Substitutions in a minibinder against a Cellulomonas transferase

The target was a transferase from Cellulomonas, or possibly one domain of it. Its binding site spanned several strands and their adjoining loops, and the binder was a helical protein of 80 residues.

Target sequence: MRACAVQIESVDGAVRRYRRHPNGGGLVEVTATVAESATVHESAYVESGSVLGDGTHVGPGCWIESGARIGTDVTVGQNAHLGSGSRIGDGARIGANARLGTSVVVAAGARVAIDARVADRGVVLDRRRARSSDFQTAA

Starting binder: SLEEVKKIASEEIEEVKKEIKKVQKIKDGVQEIKDIFDENADPDSEEDEEKIQSLHQAIKNLMETKSKLYDILDILEKLL

A model of the two together, with the target as the first chain:
């Protein structure tokens, strides 16, 4: 049933409906908003209320939990798990197998390492921006 | 003693990491089964549609299990 909505019961007992995203075929819960230019791999799941911006690529096996807000030109590596309500800034790179907890903030352009674990409410800063701050202070 | 707790926690952390890898491998296998079944299923068959939905449910359950194992890692690592 490639064209039909898919229904899946969550562990919380709610039944959710998914549509296949045109670019990549990934399963997108019907309340999520995914830019047409974003790519969502066919084995990835995007949950309720999530927002994915233009040019973002979601790799195989990824799980984007409810209410996640992912900016433009983000790359999400295979099998990454982005927890509920996480916010991923434009141009960020999420490494393969990374696990982000609930309400994590990844700054624009920041990089989350392969296999990284970011605790609930964690903050990941852009390494280039941190260096810029240091230069500004030192100079 | 706190040193005994840290030693036991370290050992269990490694065991949990192994379990996470096993769960991921099972998830990958189930995903492959689902992809093949989905391409070969009869769209008019209620039985085939039920099986596809069960495979999606299995994948979601495996993702949940992996998440819970990571929660256990977080708890154990705080003991170090």
């Amino acid at each position: 049933m490639r064209a039909c909505a898919v229904q899946i019961e969550s562990v919380d007992g709610a039944v959710r409906r998914y549509r296949r995203h045109p670019n990549g075929g990934g399963l997108v819960e019907v309340t999520a908003t995914v830019a047409e230019s974003a790519t969502v791999h066919e084995s990835a799941y995007v949950e309720s209320g999530s927002v994915l911006g233009d040019g973002t690529h979601v790799g195989p096996g990824c799980w984007i939990e409810s209410g996640a807000r992912i900016g433009t030109d983000v790359t999400v590596g295979q099998n990454a798990h982005l927890g509920s309500g996480s916010r991923i800034g434009d141009g960020a790179r999420i490494g393969a197998n990374a696990r982000l907890g609930t309400s994590v903030v990844v700054a624009a352009g920041a990089r989350v390492a392969i296999d990284a674990r970011v605790a609930d409410r964690g903050v990941v800063l852009d390494r280039r921006r941190a260096r810029s701050s240091d230069f500004q202070t030192a100079a | 003693s706190l040193e005994e707790v840290k030693k036991i926690a370290s050992e269990e952390i490694e065991e949990v990491k192994k379990e996470i890898k096993k769960v991921q491998k099972i998830k990958d296998g189930v995903q492959e089964i689902k992809d093949i079944f989905d391409e070969n299923a009869d769209p008019d068959s209620e039985e085939d549609e039920e099986k596809i939905q069960s495979l999606h449910q299995a994948i979601k359950n495996l993702m949940e299990t992996k998440s819970k194992l990571y929660d256990i890692l977080d708890i154990l690592e705080k003991l170090l």

All structures here were modeled, so every effect on binding is a prediction rather than a measurement. Each design was built on the best one so far, called the working design. Residues belong to the binder unless marked as the target's.

1. Versus the starting design, Lys17 to Glu with His56 to Pro was predicted to bind worse. His56, in the second helix, had rested on target Val6, Ile8 and Leu27 and hydrogen-bonded to target Tyr45, while Lys17, in the first, had no lasting contact. The variant could not be placed reliably and was dropped. Proline may have distorted the helix, though its effect was not isolated.

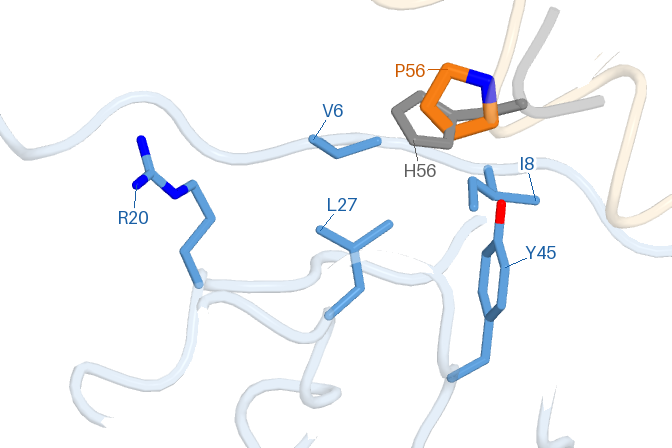
His56 (gray) to Pro (orange), with target Val6, Ile8, Arg20, Leu27 and Tyr45 in blue. Dashes in these pictures mark polar contacts in a single prediction; the text counts only contacts that most of the models share.

2. What His56 to Glu with Lys60 to Tyr did to predicted binding was strengthen it. Glu56 kept the histidine's partners and added a salt bridge to target Arg20. One turn along, Tyr60 still lay against target Ile8 and Tyr45 and also reached target Ser10. It traded lysine's hydrogen bond to target Tyr18 and salt bridge to target Glu47 for hydrogen bonds to target Arg16 and Glu47. Nearby, Glu64 shifted from target Trp63 to target Ser10 and Val11. The new charge pair, the broad ring or both may have helped, and this became the working design.

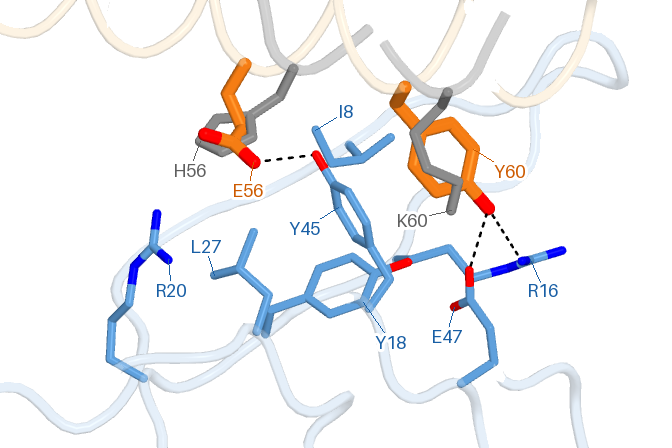
Lys60 to Tyr and His56 to Glu, with target Ile8, Arg16, Arg20, Tyr45 and Glu47.

3. According to the prediction, Gln53 to Met with Tyr60 to Leu bound far worse than the working design. No trustworthy pose emerged. Leucine lacks tyrosine's ring and hydroxyl, and methionine is ill suited to replace Gln53's hydrogen bond to the backbone of target Gln7, so either loss could have mattered.

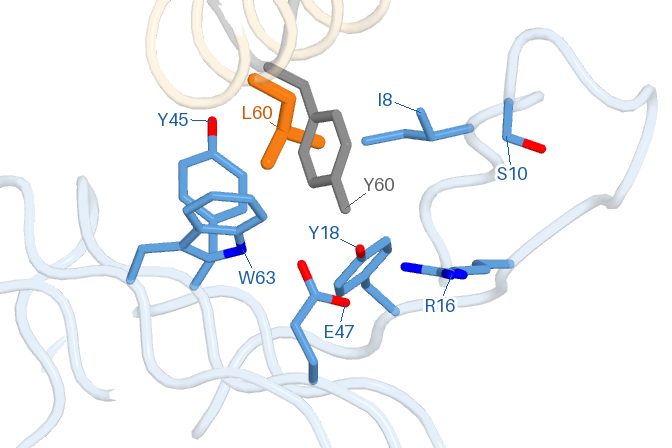
Tyr60 to Leu, with target Ile8, Arg16, Tyr45 and Glu47.

4. The variant carrying Lys17 to Glu and Tyr70 to Phe was expected to bind far less tightly than the working design. Tyr70 had leaned on target Arg99 and Arg117, both in loops. With the variant's placement uncertain, contacts could not show whether the missing hydroxyl or the charge reversal at position 17 was responsible.

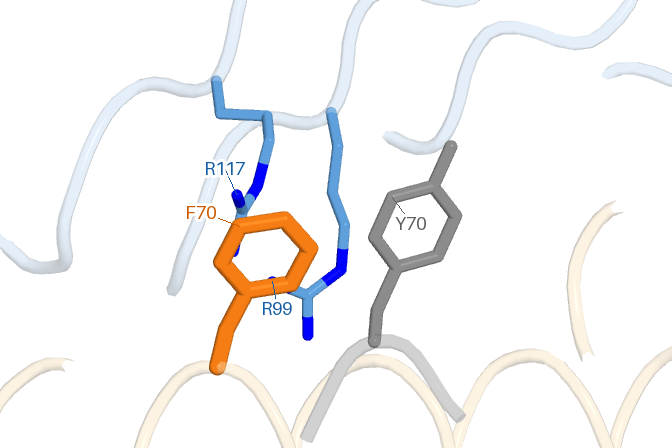
Tyr70 to Phe, overlaid on the earlier pose, with target Arg99 and Arg117.

5. For Glu49 to Leu with Glu64 to Leu, the computed verdict was roughly neutral for binding. Position 49 lost only a glancing touch on target Arg2. Leu64 gave up target Ser10 and Val11, including a hydrogen bond to the latter's backbone, and settled against target Trp63. Hydrophobic packing may have offset the lost bond. The working design stayed unchanged.

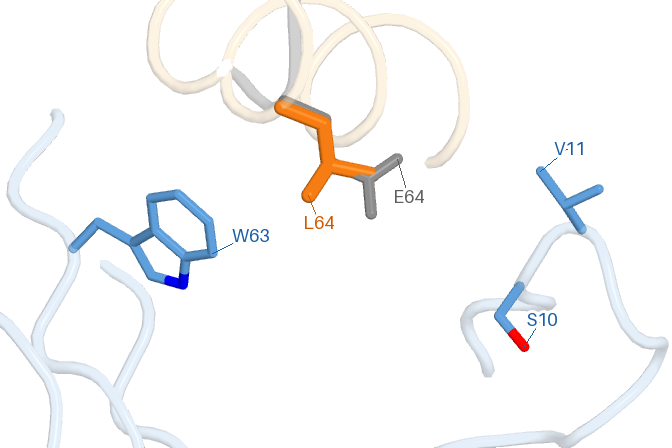
Glu64 to Leu, with target Ser10, Val11 and Trp63.

6. Introducing Gln24 to Ser and Ile59 to Met gave much looser predicted binding. The shorter serine, in the first helix, lost a hydrogen bond to target Asn79, while Met59 only grazed target Tyr45, as isoleucine had. Gln31 and Glu56 also lost packing, suggesting a disturbance beyond the substituted positions.

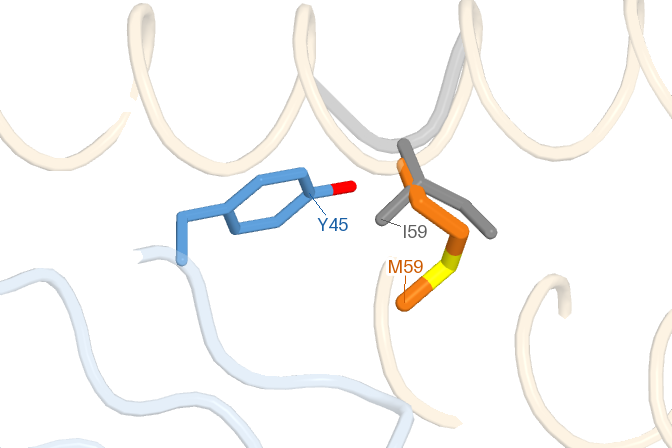
Ile59 to Met, with target Tyr45.

7. Versus the working design, Gln57 to Tyr with Glu77 to Trp was predicted to bind far worse. Gln57 had hydrogen-bonded to the backbone of target Glu9, and Glu77 had formed a salt bridge with target Arg117. Bulky rings may have suited these polar roles poorly, but there was no dependable pose to check.

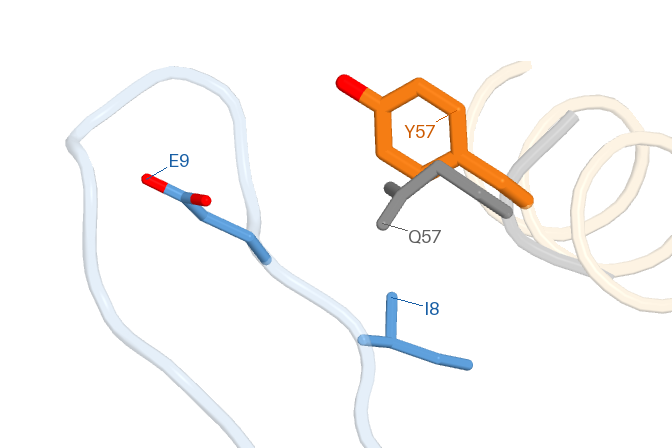
Gln57 to Tyr, with target Ile8 and Glu9.

8. The modeled effect of Glu3 to Lys with Thr65 to Ile was to strengthen binding. Neither position, one in each helix, held a steady contact before or after. Gln57 gained packing against target Ile8, but the contacts offered no direct explanation. Both substitutions were carried forward.

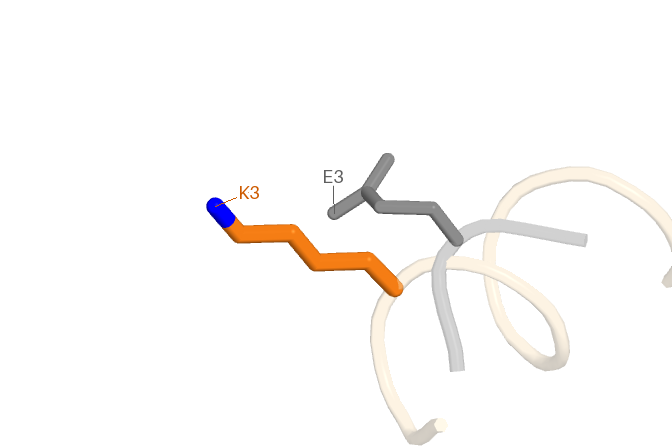
Glu3 to Lys, with no target residue near enough to draw.

9. According to the prediction, Ile52 to Ser with Leu80 to Gln bound better than the working design. These replaced hydrophobic side chains with polar ones in the second helix and at the chain's end. Neither position engaged the target in either form, so contacts left the gain unexplained. Both joined the working design.

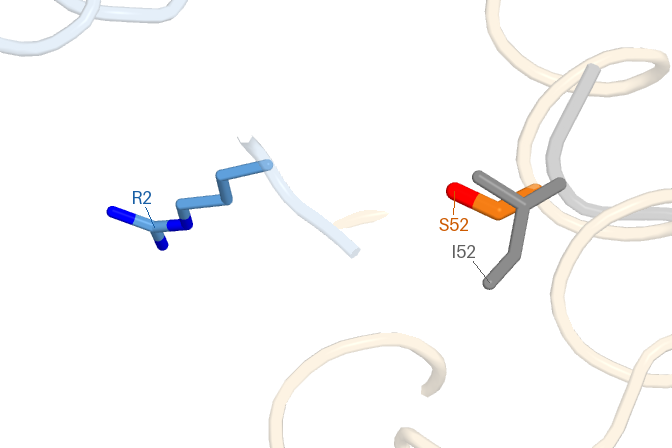
Ile52 to Ser, with target Arg2.

10. The variant with Glu56 to Ile and Glu64 to Asn was expected to bind less tightly than the working design. Ile56 touched target Val6 and Ile8 but lost the salt bridge to target Arg20 and hydrogen bonding to target Tyr45. Asn64 stayed against target Val11 without bonding to its backbone. Packing apparently did not make up for these polar links.

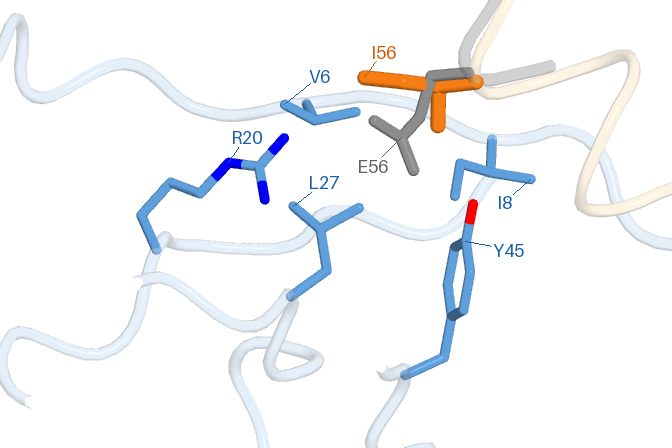
Glu56 to Ile, with target Val6, Ile8, Arg20, Leu27 and Tyr45.

11. For Met63 to Leu with Ser67 to Gly, the computed verdict was destabilizing for binding. Leu63 kept methionine's contacts with target Tyr45 and Trp63, whereas Gly67 lost serine's hydrogen bond to target Arg99. Glycine also tends to loosen helices, making it a plausible but unproven cause.

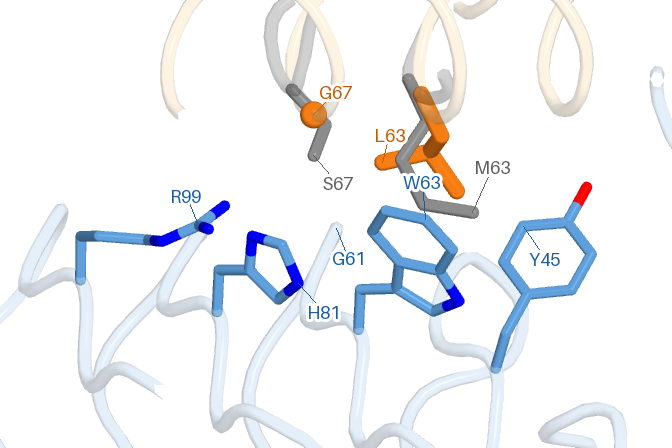
Met63 to Leu and Ser67 to Gly, with target Tyr45, Trp63, His81 and Arg99.

12. Introducing Tyr60 to Phe and Tyr70 to Phe left predicted binding about steady. Phe60 lost the hydrogen bonds to target Arg16 and Glu47 but nestled among target Ile8, Ser10, Arg16, Tyr45 and Trp63. Phe70 remained against target Arg99 and Arg117. The rings thus seemed more important than their hydroxyls, which cast suspicion on Lys17 to Glu in design 4. The working design kept both tyrosines.

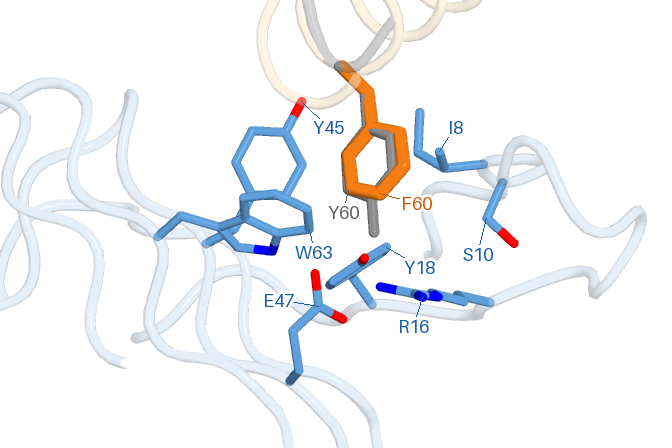
Tyr60 to Phe, with target Ile8, Arg16, Tyr45, Glu47 and Trp63.

13. Versus the working design, Tyr60 to Ile with Lys68 to Ser was predicted to bind far worse. Ile60 held on to target Ile8 and Tyr45 but lost target Ser10, Arg16 and Glu47, and Glu64 swung toward target Arg16 and Trp63. Lys68 had merely brushed target Val11, so losing the ring was the likelier cause.

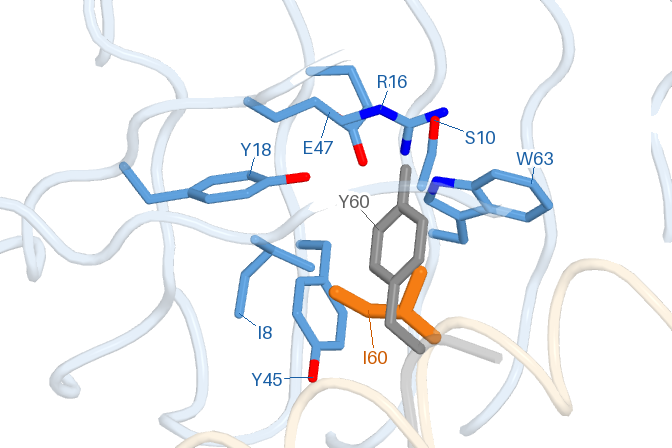
Tyr60 to Ile, with target Ile8, Ser10, Arg16, Tyr45 and Glu47.

14. What Leu73 to Met with Asp74 to Asn did to modeled binding was leave it much as it was. Met73 lay against target Arg117 as leucine had, and Asn74 replaced a salt bridge to that arginine with a hydrogen bond. The charge at position 74 appeared dispensable, perhaps because Glu77 paired with the same arginine. Neither substitution was kept.

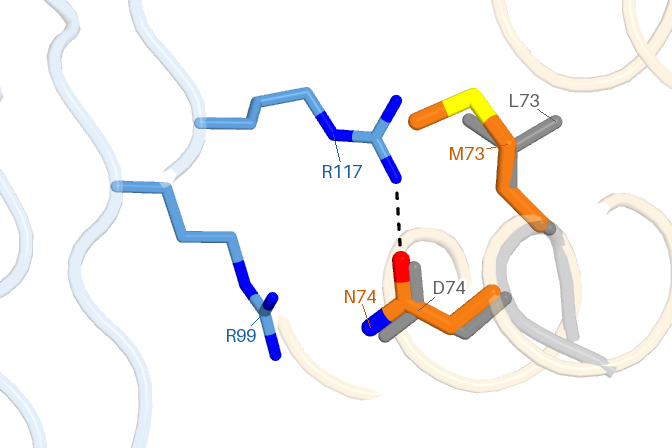
Asp74 to Asn and Leu73 to Met, with target Arg99 and Arg117.

15. According to the prediction, Glu49 to Leu with Tyr60 to Trp bound far worse than the working design. Leu49 lost contact with target Met1. Trp60 retained most of tyrosine's packing but not its hydrogen bonds, and Glu64 lost its bond to the backbone of target Val11. Since Leu49 had been tolerated in design 5, and Phe60 in design 12, the larger ring probably fitted poorly.

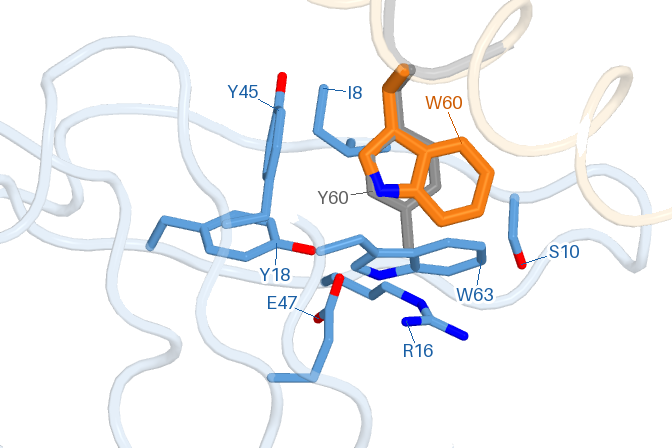
Tyr60 to Trp, with target Ile8, Ser10, Arg16, Tyr45 and Glu47.

16. The variant with Tyr60 to Met and Glu64 to Met was expected to bind far less tightly than the working design. Met60 touched target Ile8 and Tyr45, Met64 touched target Ser10 and Val11, and both reached target Trp63, but neither kept its predecessor's hydrogen bonding. A flexible chain seemed a poor stand-in for a flat ring, although Met64 may have contributed.

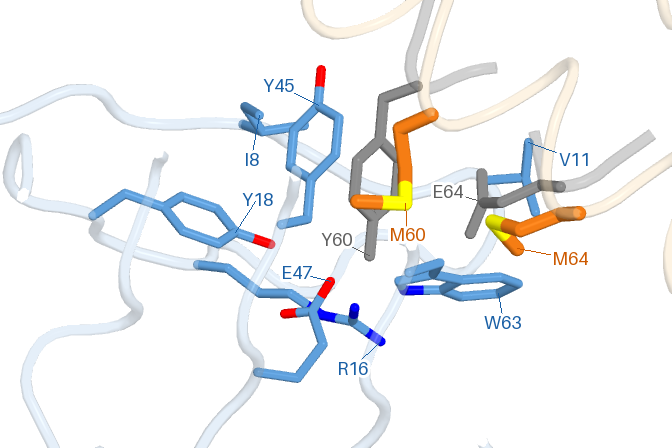
Tyr60 to Met and Glu64 to Met, with target Ile8, Val11, Tyr45 and Trp63.

17. For Tyr60 to Asn with Glu64 to Leu, the computed verdict was strongly destabilizing for binding. The variant had no reliable placement. Leu64 had been tolerated in design 5, so the small, polar asparagine probably failed to cover the surface around target Ile8 and Tyr45.

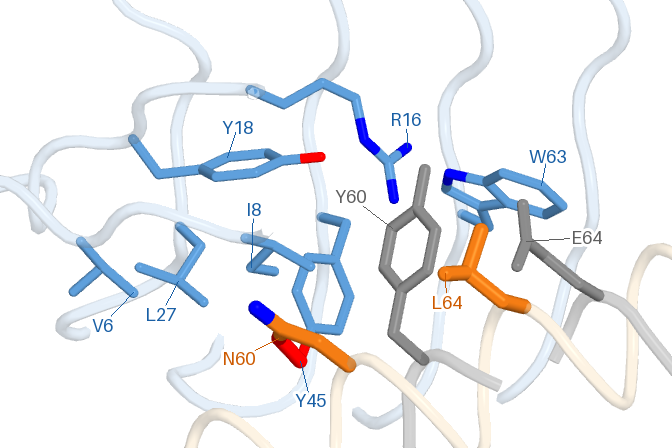
Tyr60 to Asn and Glu64 to Leu, with target Ile8, Arg16, Tyr45 and Trp63.

18. Introducing Glu49 to Tyr and Gln57 to Tyr gave much looser predicted binding. Glu49 had touched target Met1, while Gln57 had rested on target Ile8 and bonded to the backbone of target Glu9. As in design 7, no convincing pose emerged, which implicated the shared Tyr57 without isolating it.

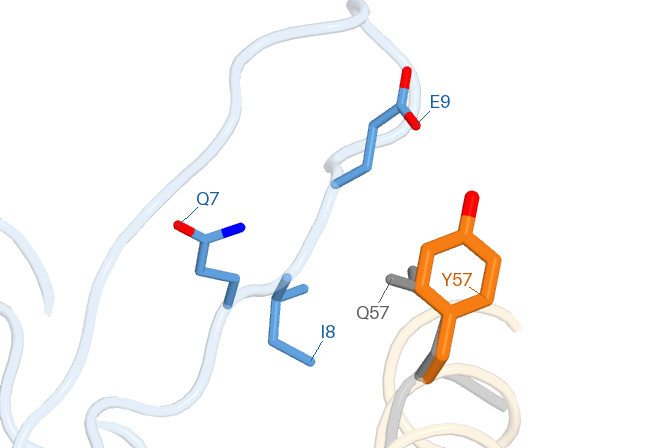
Gln57 to Tyr, overlaid on the earlier pose, with target Gln7, Ile8 and Glu9.

Design 9 was the best overall, with a confidently modeled interface and far better predicted binding than the start. It combined Glu3 to Lys, Ile52 to Ser, His56 to Glu, Lys60 to Tyr, Thr65 to Ile and Leu80 to Gln.

Final binder: SLKEVKKIASEEIEEVKKEIKKVQKIKDGVQEIKDIFDENADPDSEEDEEKSQSLEQAIYNLMEIKSKLYDILDILEKLQ

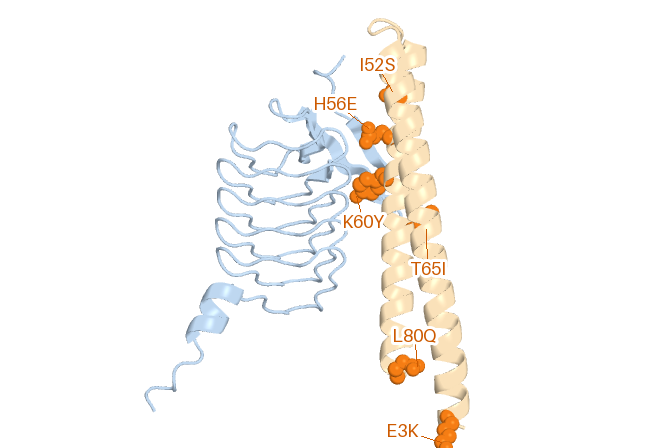
The final complex, with the target pale blue, the binder pale orange and the substituted side chains as orange spheres.

For this target, the predictions favored an interface carried by the binder's second helix. Position 60 called for tyrosine or phenylalanine over target Ile8 and Tyr45. Around it, the favored design had an acidic residue at 56 facing target Arg20, glutamine at 57 bonding to the target's backbone, a hydrophobic side chain at 63 against target Tyr45 and Trp63, and serine at 67 bonding to target Arg99. Farther along, an aromatic ring at 70, a hydrophobic residue at 73 and acidic or polar residues at 74 and 77 met target Arg117. Positions 64, 73 and 74 allowed some variation, and substitutions outside the interface also improved predicted binding.

With the caution that every substitution came paired with another, the predictions disfavored aliphatic, small polar or oversized residues at 60, proline or isoleucine at 56, tyrosine at 57, glycine at 67, glutamate at 17, and serine at 24 together with methionine at 59.